# A nanobody against a Tsukamurella DUF222 domain-containing protein

The starting design was a 120-residue nanobody (VHH), modelled against a helical surface of a DUF222 domain-containing protein from Tsukamurella. All structures and binding outcomes here were computed, and none was checked by experiment.

Target sequence: MEEDGGVGEDRPPDGGVVDLLCSMERQRCRTVFEQYRLAVELLRQRVCERVAAGLPQERWQQGVAAEVGLALRMSQHAAARLLARGVELEKNLPHTRTRLREGDLSPEAIPVIVGGLAHL

Starting design: QVQLQESGGGLVQAGGSLRLSCAASGSDFYIPQMDWDRQAPGKQRELVATISDSGSTKYADSVKGRFTISRDNAKNTVYLQMNSLKPEDTAVYYCNALVINSRLDASKYWGQGTQVTVSS

The predicted pose of the binder on its target:
Amino acid sequence: MEEDGGVGEDRPPDGGVVDLLCSMERQRCRTVFEQYRLAVELLRQRVCERVAAGLPQERWQQGVAAEVGLALRMSQHAAARLLARGVELEKNLPHTRTRLREGDLSPEAIPVIVGGLAHL
Amino acid sequence: QVQLQESGGGLVQAGGSLRLSCAASGSDFYIPQMDWDRQAPGKQRELVATISDSGSTKYADSVKGRFTISRDNAKNTVYLQMNSLKPEDTAVYYCNALVINSRLDASKYWGQGTQVTVSS
């Protein structure tokens, strides 16, 4: 069984699948950006709550990496690294943060960029 | 380590206005929240206004509608615009910053304070 369009005319190049792939990758970048942002927001909220409650300083951030890990289905250690990268994006890497948000930077570049800063 | 420098205090007539500034400088840290507190003679220190890095604000009831907190994240500077000042606003005003470093340790830093005196 064959499909014959019958018209024989040139069809415009089909860039639709490539455009969809680009669109899906851009959405993945934005999602990873939001994961960083929300993880750091959770950290901020927990620390602020505990400061207001008068807890000792060493307990302000306690357990936040575990909460993030549970939410994102990753280990507590991986979640702590994700949080640390999120903090770096907020403080030291505003251009990188923007590029990730806009879908202009692969999420896989973030650990590399942040790891490079550890040598400074 | 973060250092906070307040400025803009002084003597003003009731009904007048002042704008306080607090600049954070030092180590490369994330500052999710900055606050203004005040302490009047013979009274306990009280929160006046708070602002997050996303711009979310909260005010003490006694200053709502008269004071506006704002923040320039690029400069790590927080401002307190004080309008319609009353003698009861006379106090030392303290800036403080909640700081999170890349090891996810949270700390709170305080400025030295700036005197605001409102004469009747």
């Amino acid at each position: 069984m064959e499909e014959d369009g019958g018209v024989g005319e040139d069809r415009p190049p089909d860039g639709g699948v490539v455009d969809l792939l680009c669109s899906m990758e851009r959405q993945r970048c934005r999602t990873v950006f939001e994961q960083y942002r929300l993880a750091v927001e959770l950290l901020r909220q927990r620390v602020c709550e505990r400061v207001a409650a008068g807890l000792p300083q060493e307990r302000w951030q306690q357990g936040v990496a575990a909460e993030v890990g549970l939410a994102l289905r990753m280990s507590q250690h991986a979640a702590a690294r994700l949080l640390a990268r999120g903090v770096e994006l907020e403080k030291n890497l505003p251009h990188t943060r923007t590029r990730l948000r806009e879908g202009d930077l692969s999420p896989e570049a973030i650990p590399v960029i942040v790891g490079g800063l550890a040598h400074l | 380590q973060v250092q906070l420098q307040e400025s803009g205090g002084g003597l003003v007539q009731a009904g007048g206005s002042l704008r306080l500034s607090c600049a954070a400088s030092g180590s490369d840290f994330y500052i999710p929240q900055m606050d203004w507190d005040r302490q009047a003679p013979g009274k306990q220190r009280e929160l006046v206004a708070t602002i997050s890095d996303s711009g979310s604000t909260k005010y003490a009831d006694s200053v709502k509608g008269r004071f506006t907190i704002s923040r320039d994240n690029a400069k790590n500077t927080v401002y307190l615009q004080m309008n319609s000042l009353k003698p009861e606003d006379t106090a030392v005003y303290y800036c403080n910053a909640l700081v999170i470093n890349s090891r996810l340790d949270a700390s709170k830093y305080w400025g030295q304070g700036t005197q605001v005196t409102v004469s009747s």

Residues are numbered sequentially along each chain, without an antibody numbering scheme. In CDR1, the binder's Tyr30 lay against the target's Val40, Val87, Glu90 and Lys91, with Pro32 on the target's Arg44. In CDR2, Asp53 sat near a like charge, the target's Glu90. CDR3 brought Leu98, Ile100, Leu104, Ala106 and Lys108 onto a hydrophobic stretch of the target that included Leu43, Val47, Val51, Trp60 and Leu83.

Each candidate was made by editing the best binder so far, called the parent, and was compared with it.

## 1. Tyr30Leu

The first edit put leucine in place of Tyr30, whose ring touched the target's Val40, Val87, Glu90 and Lys91. The candidate was predicted to bind far better and became the parent.

Leu30 kept contact with Val87 and Lys91. The binder's Asp53 lost its proximity to Glu90 and formed a salt bridge with the target's Arg44, while Ile100 reached the target's Val47. The smaller hydrophobic side chain probably let the loops settle into a better electrostatic fit.

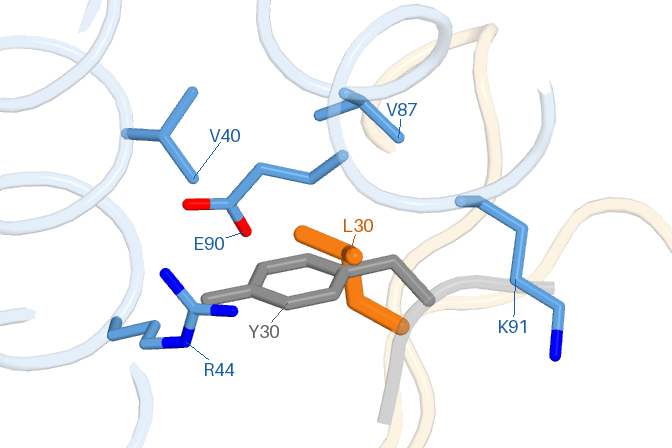
Tyr30Leu near Val40, Arg44, Val87, Glu90 and Lys91, with the old side chain gray, the new one orange and target residues blue. Dashes in these pictures mark polar contacts in a single prediction; the description keeps to bonds found in a majority of the models.

## 2. Pro32Leu

Pro32, which rested on the target's Arg44 and Cys48, became leucine. Predicted binding was essentially unchanged, and the parent stayed.

Leu32 touched Arg44 and Val47. The binder's Asp28 gained a salt bridge to the target's Lys91 as Phe29 lost its backbone hydrogen bond to that residue, so gains and losses may have cancelled.

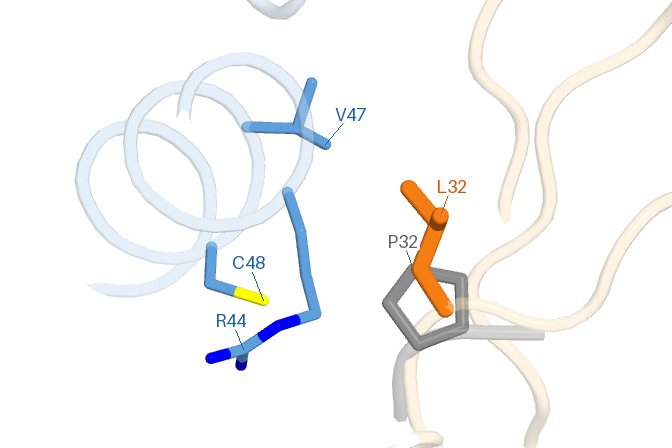
Pro32Leu beside the target's Arg44, Val47 and Cys48.

## 3. Ala106Ile and Lys108Asn

Ala106 touched the target's Val47 and Trp60 and made a backbone hydrogen bond to Gln57, while Lys108 lay along Trp60. Replacing them with isoleucine and asparagine was computed to be strongly unfavorable.

Ile106 kept the alanine's contacts and added Gln61, but Asn108 only grazed Trp60. Crowding at 106 or loss of lysine's long chain against the indole ring could each have been responsible.

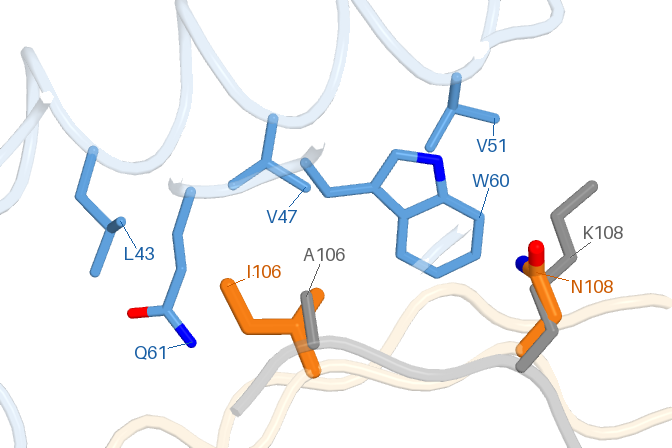
Ala106Ile and Lys108Asn with the target's Leu43, Val47, Val51, Trp60 and Gln61.

## 4. Ser27Arg and Lys108Arg

Arginine replaced both Ser27, which brushed the target's Lys91, and Lys108, on the target's Trp60. This candidate was predicted to bind worse and was dropped.

Arg27 found no lasting partner, and Arg108 still lay on Trp60. Extra positive charge near Lys91 may have been unwelcome, but the contacts did not explain the loss.

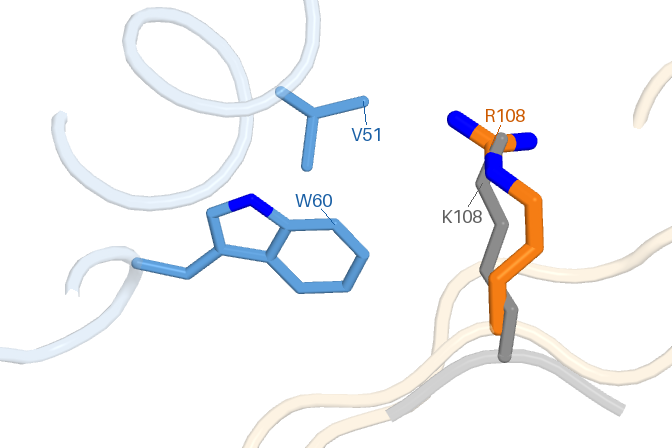
Lys108Arg next to the target's Val51 and Trp60.

## 5. Ile100Thr and Ala106Ile

Ile100, in contact with the target's Leu43 and Val47, became threonine, and Ala106, beside Val47 and Trp60, became isoleucine. The pair was computed to be highly unfavorable.

No reliable bound arrangement emerged. A polar hydroxyl would plausibly suit this hydrophobic patch poorly, but Ala106Ile had also been part of candidate 3, so neither edit could be singled out.

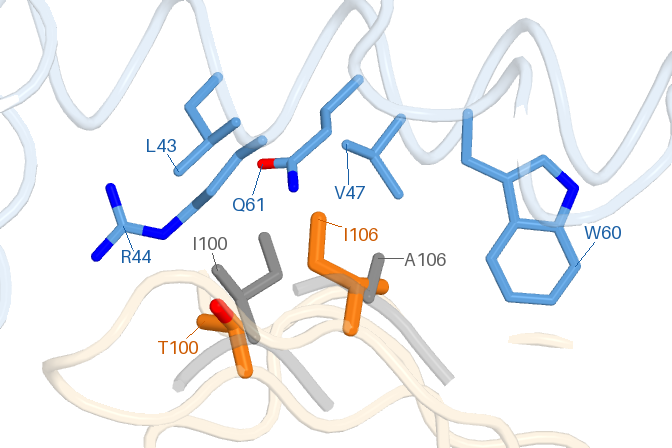
Ile100Thr and Ala106Ile among the target's Leu43, Arg44, Val47, Trp60 and Gln61.

## 6. Leu30Ala

Leu30, lying against the target's Val87 and Lys91, was shortened to alanine. The candidate was predicted to bind much worse.

Its placement on the target became uncertain. A methyl group was probably too short to cover the valine and the hydrocarbon part of the lysine, which suggested that leucine served as an anchor.

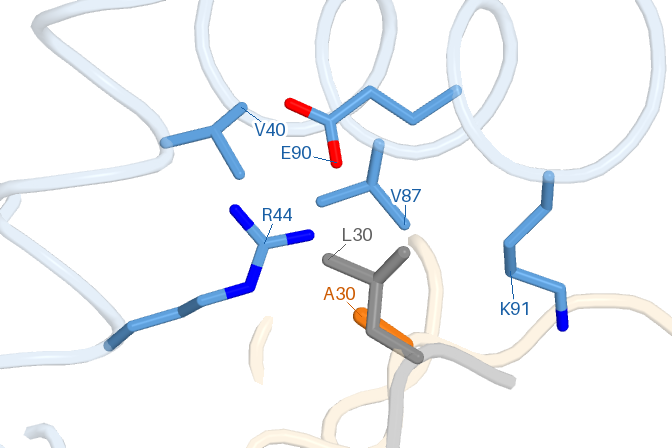
Leu30Ala near the target's Val40, Arg44, Val87, Glu90 and Lys91.

## 7. Leu30Lys and Pro32Leu

Lysine took over from Leu30, on the target's Val87 and Lys91, and leucine from Pro32, on Arg44 and Cys48. Together the edits were computed to be unfavorable.

Lys30 kept leucine's partners and added a salt bridge to the target's Glu90, while Leu32 met Arg44 and Val47. Since Pro32Leu alone had been neutral, lysine was the likelier cause. Its salt bridge may not have repaid the cost of placing a charge by Val87 and Lys91.

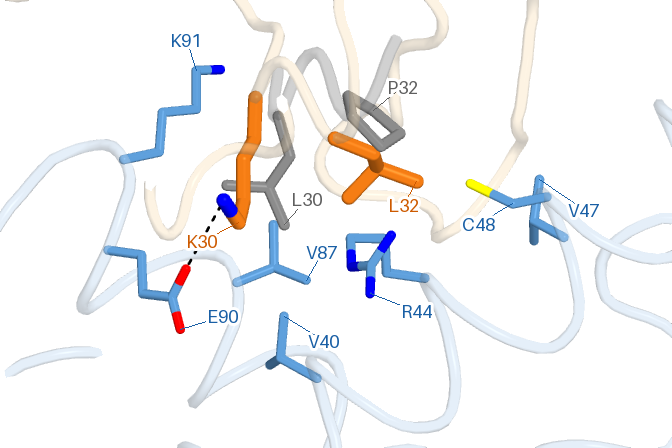
Leu30Lys and Pro32Leu with the target's Arg44, Val47, Cys48, Val87, Glu90 and Lys91.

## 8. Asn101Thr

Asn101, in glancing contact with the target's Val87, was changed to threonine. The edit was computed to be about neutral and was not kept.

Thr101 touched Val87 just as lightly, so neither small polar residue seemed to contribute much.

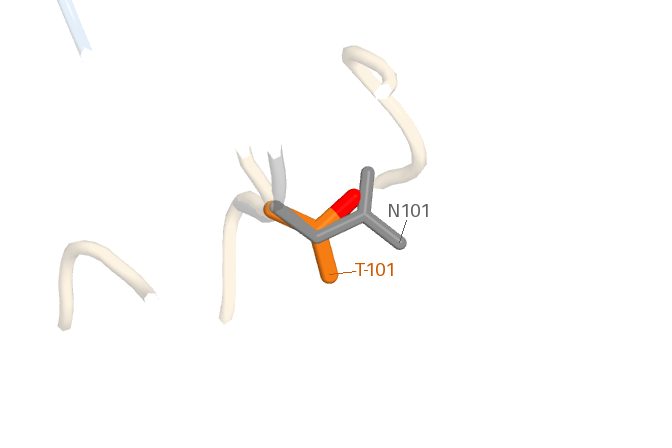
Asn101Thr, with no target residue near enough to be drawn.

## 9. Asn101Phe and Leu104Thr

Phenylalanine replaced Asn101, at the edge of the target's Val87, and threonine replaced Leu104, which covered Ala80 and Leu83. Predicted to bind better, this candidate became the new parent.

Phe101 made a backbone hydrogen bond to the target's Lys91, and Thr104 only skimmed Gln61. The binder's Arg103 took over Ala80 and Leu83, and Ser107 bonded to the target's Gln57. Some contacts lapsed, including Leu30 with Val87 and Ile100 with Val47. The gain probably came from a rearranged CDR3 and could not be assigned to either edit alone.

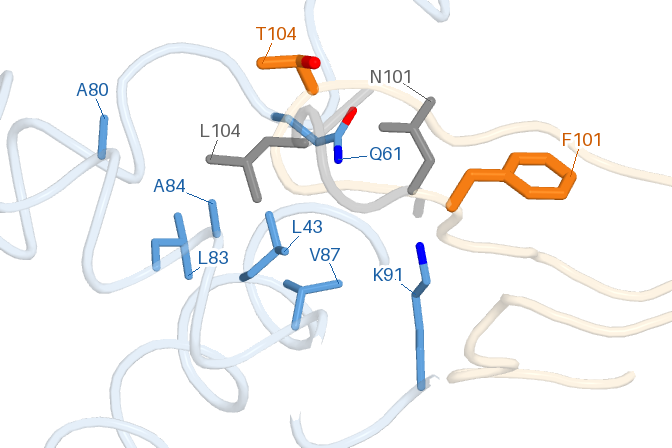
Asn101Phe and Leu104Thr with the target's Gln61, Ala80, Leu83, Val87 and Lys91.

## 10. Asp28Asn and Ala106Tyr

In the new parent, Asp28 made a salt bridge to the target's Lys91 and a hydrogen bond to Asn92, though it lay near Glu88. Ala106 touched the target's Trp60, and its backbone bonded to Gln57 and Gln61. Changing them to asparagine and tyrosine gave a candidate predicted to bind far worse.

The complex could not be modelled with confidence. Asparagine lacked the charge for a salt bridge, and tyrosine may have been too bulky where the backbone approached so closely. Either could have mattered.

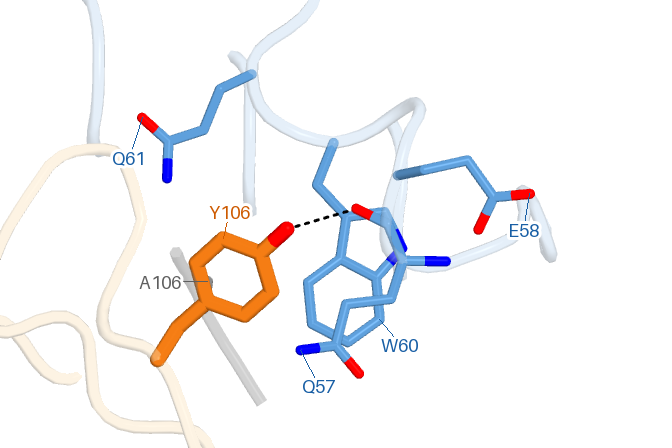
Ala106Tyr beside the target's Gln57, Glu58, Trp60 and Gln61.

## 11. Gln33Tyr and Ile100Gly

Gln33, which lightly touched the target's Cys48, became tyrosine, and Ile100, against Leu43, became glycine. The combination was computed to be very unfavorable.

No dependable binding mode was found. Glycine would have removed a hydrophobic contact and loosened CDR3, although the added ring at 33 might also have interfered.

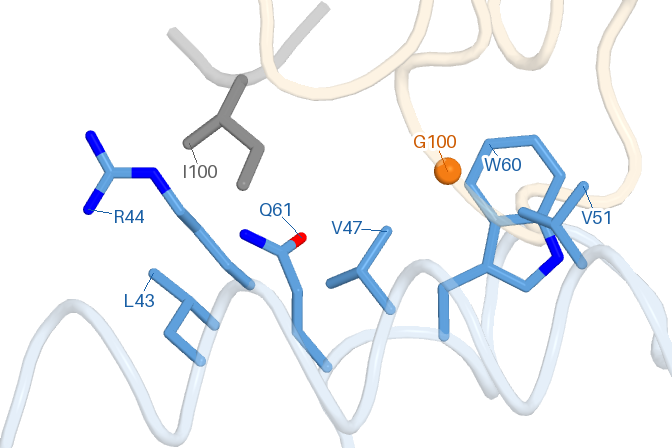
Ile100Gly laid onto the parent's pose, near the target's Leu43, Arg44, Val47 and Trp60.

## 12. Asp53Thr

Asp53 lay against the target's Arg44 and formed a salt bridge with it. With threonine there, the binder was predicted to bind worse.

Thr53 hardly reached Arg44. The likely cost was losing both the charge pairing and the close contact.

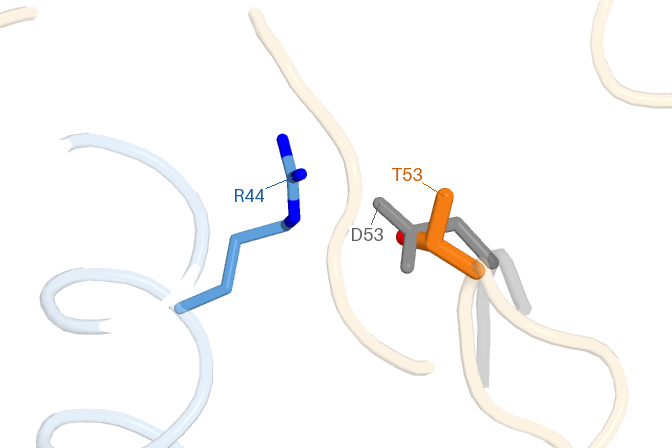
Asp53Thr opposite the target's Arg44.

## 13. Leu30Ser

Serine replaced Leu30, which in this parent rested on the target's Glu90 and Lys91. The edit was computed to be sharply unfavorable.

The binder shifted, Ser30 kept only a faint contact with the target's Arg44, and the binder's Asp53 no longer lay closely against that arginine. As with alanine, a short side chain apparently could not hold CDR1 in place.

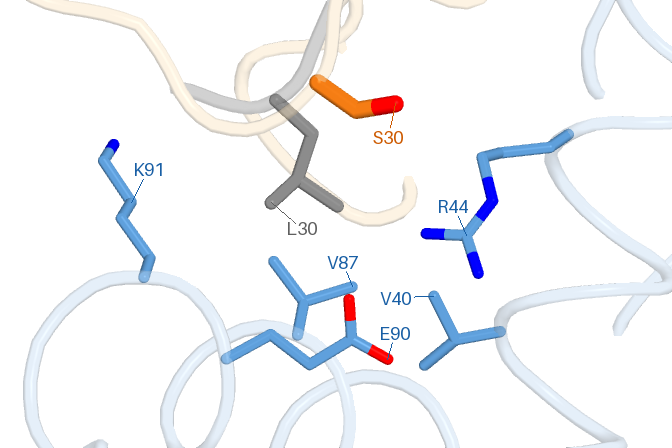
Leu30Ser among the target's Val40, Arg44, Val87, Glu90 and Lys91.

## 14. Asp53Pro and Leu98Ile

Asp53, paired with the target's Arg44, became proline, and Leu98, which contacted Val47, Cys48, Val51 and Trp60, became isoleucine. The candidate was predicted to bind about as well as the parent, which was retained.

Pro53 stayed against Arg44 without a salt bridge, and Ile98 kept only Val51. The binder's Leu30 gained contact with Arg44 and Val87, and the backbone of Ile31 bonded to Arg44. These gains may have offset the losses, suggesting that the salt bridge was replaceable if Arg44 remained engaged.

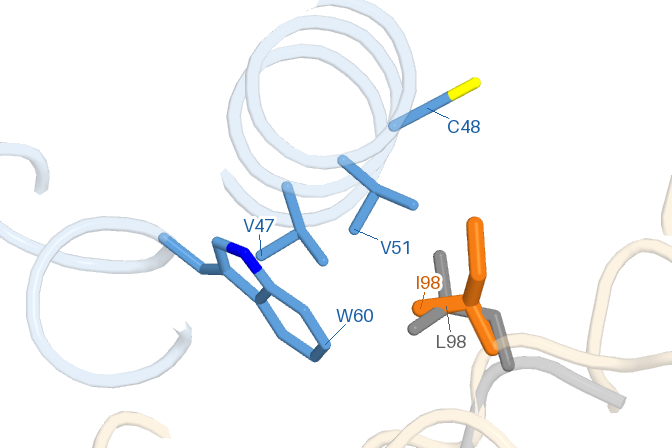
Leu98Ile beside the target's Val47, Cys48, Val51 and Trp60.

## 15. Ser102Thr

Ser102, whose backbone made a hydrogen bond to the target's Gln61, was changed to threonine. The candidate was predicted to bind much worse.

Thr102 lay against the target's Val87 and Glu88 instead. The binder also lost the Phe101 bond to Lys91 and the close contacts of Arg103 with Ala80 and Asp53 with Arg44. Branching next to the backbone probably disturbed the loop's shape.

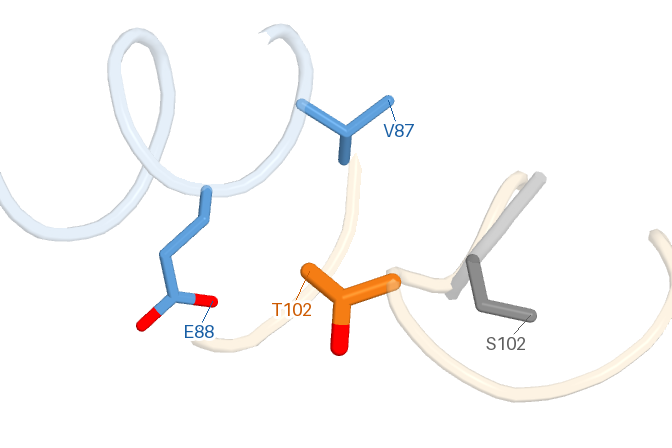
Ser102Thr near the target's Val87 and Glu88.

## 16. Leu30Tyr and Ser102Leu

Leu30, on the target's Glu90 and Lys91, reverted to tyrosine, and Ser102, bonded through its backbone to Gln61, became leucine. The result was computed to be strongly unfavorable.

No trustworthy pose remained. Tyrosine at 30 and a larger residue at 102 had each fared poorly before, so both may have contributed.

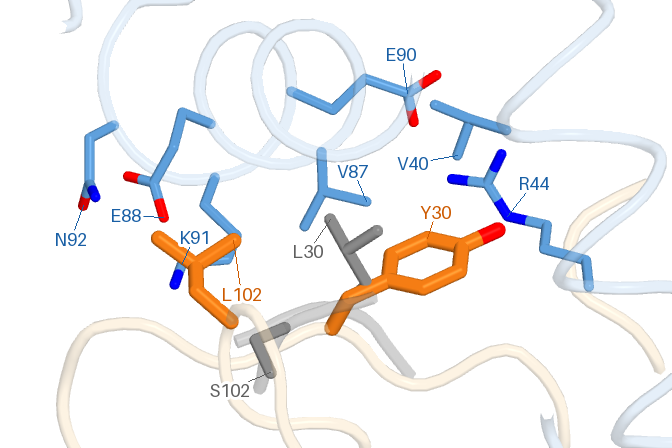
Leu30Tyr and Ser102Leu laid onto the parent's pose, near the target's Val87, Glu88, Glu90, Lys91 and Asn92.

## The best design and what the target wants

Candidate 9 was the best overall, carrying Tyr30Leu, Asn101Phe and Leu104Thr. It had a confidently modelled interface and was predicted to bind far better than the start.

Final design: QVQLQESGGGLVQAGGSLRLSCAASGSDFLIPQMDWDRQAPGKQRELVATISDSGSTKYADSVKGRFTISRDNAKNTVYLQMNSLKPEDTAVYYCNALVIFSRTDASKYWGQGTQVTVSS

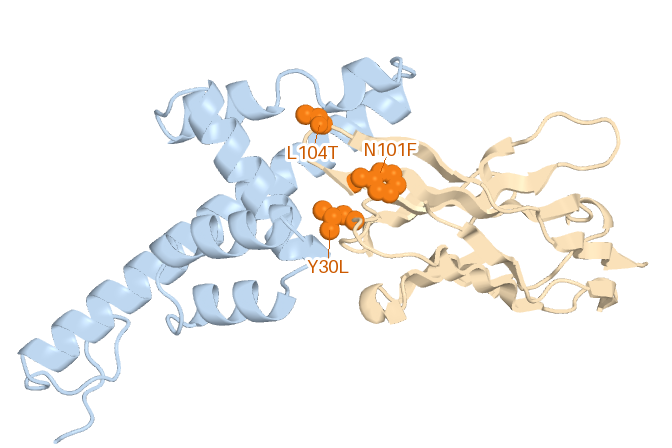
The final complex, with the target pale blue, the binder pale orange and side chains that differ from the start as orange spheres.

The predictions favored a medium-sized aliphatic side chain at binder position 30, beside the target's Val87, Glu90 and Lys91. Leucine outperformed smaller, aromatic and positively charged alternatives. The target's Arg44 appeared to need a close partner, which Asp53 supplied, and the binder's Asp28 complemented Lys91.

In CDR3, the favored design set hydrophobic Leu98 and Ile100 against the target's Leu43, Val47, Cys48, Val51 and Trp60, with Ala106 and Lys108 also on Trp60. Phe101 and Thr104 were favored as a pair, accompanying a loop that placed Arg103 on the target's Ala80 and Leu83 and made backbone hydrogen bonds to Gln57, Gln61 and Lys91.

The predictions argued most clearly against shrinking Leu30, enlarging Ser102 or replacing Asp53 with threonine. Enlarging Ala106 and trimming Ile100 also looked risky, though those edits were only tried alongside others.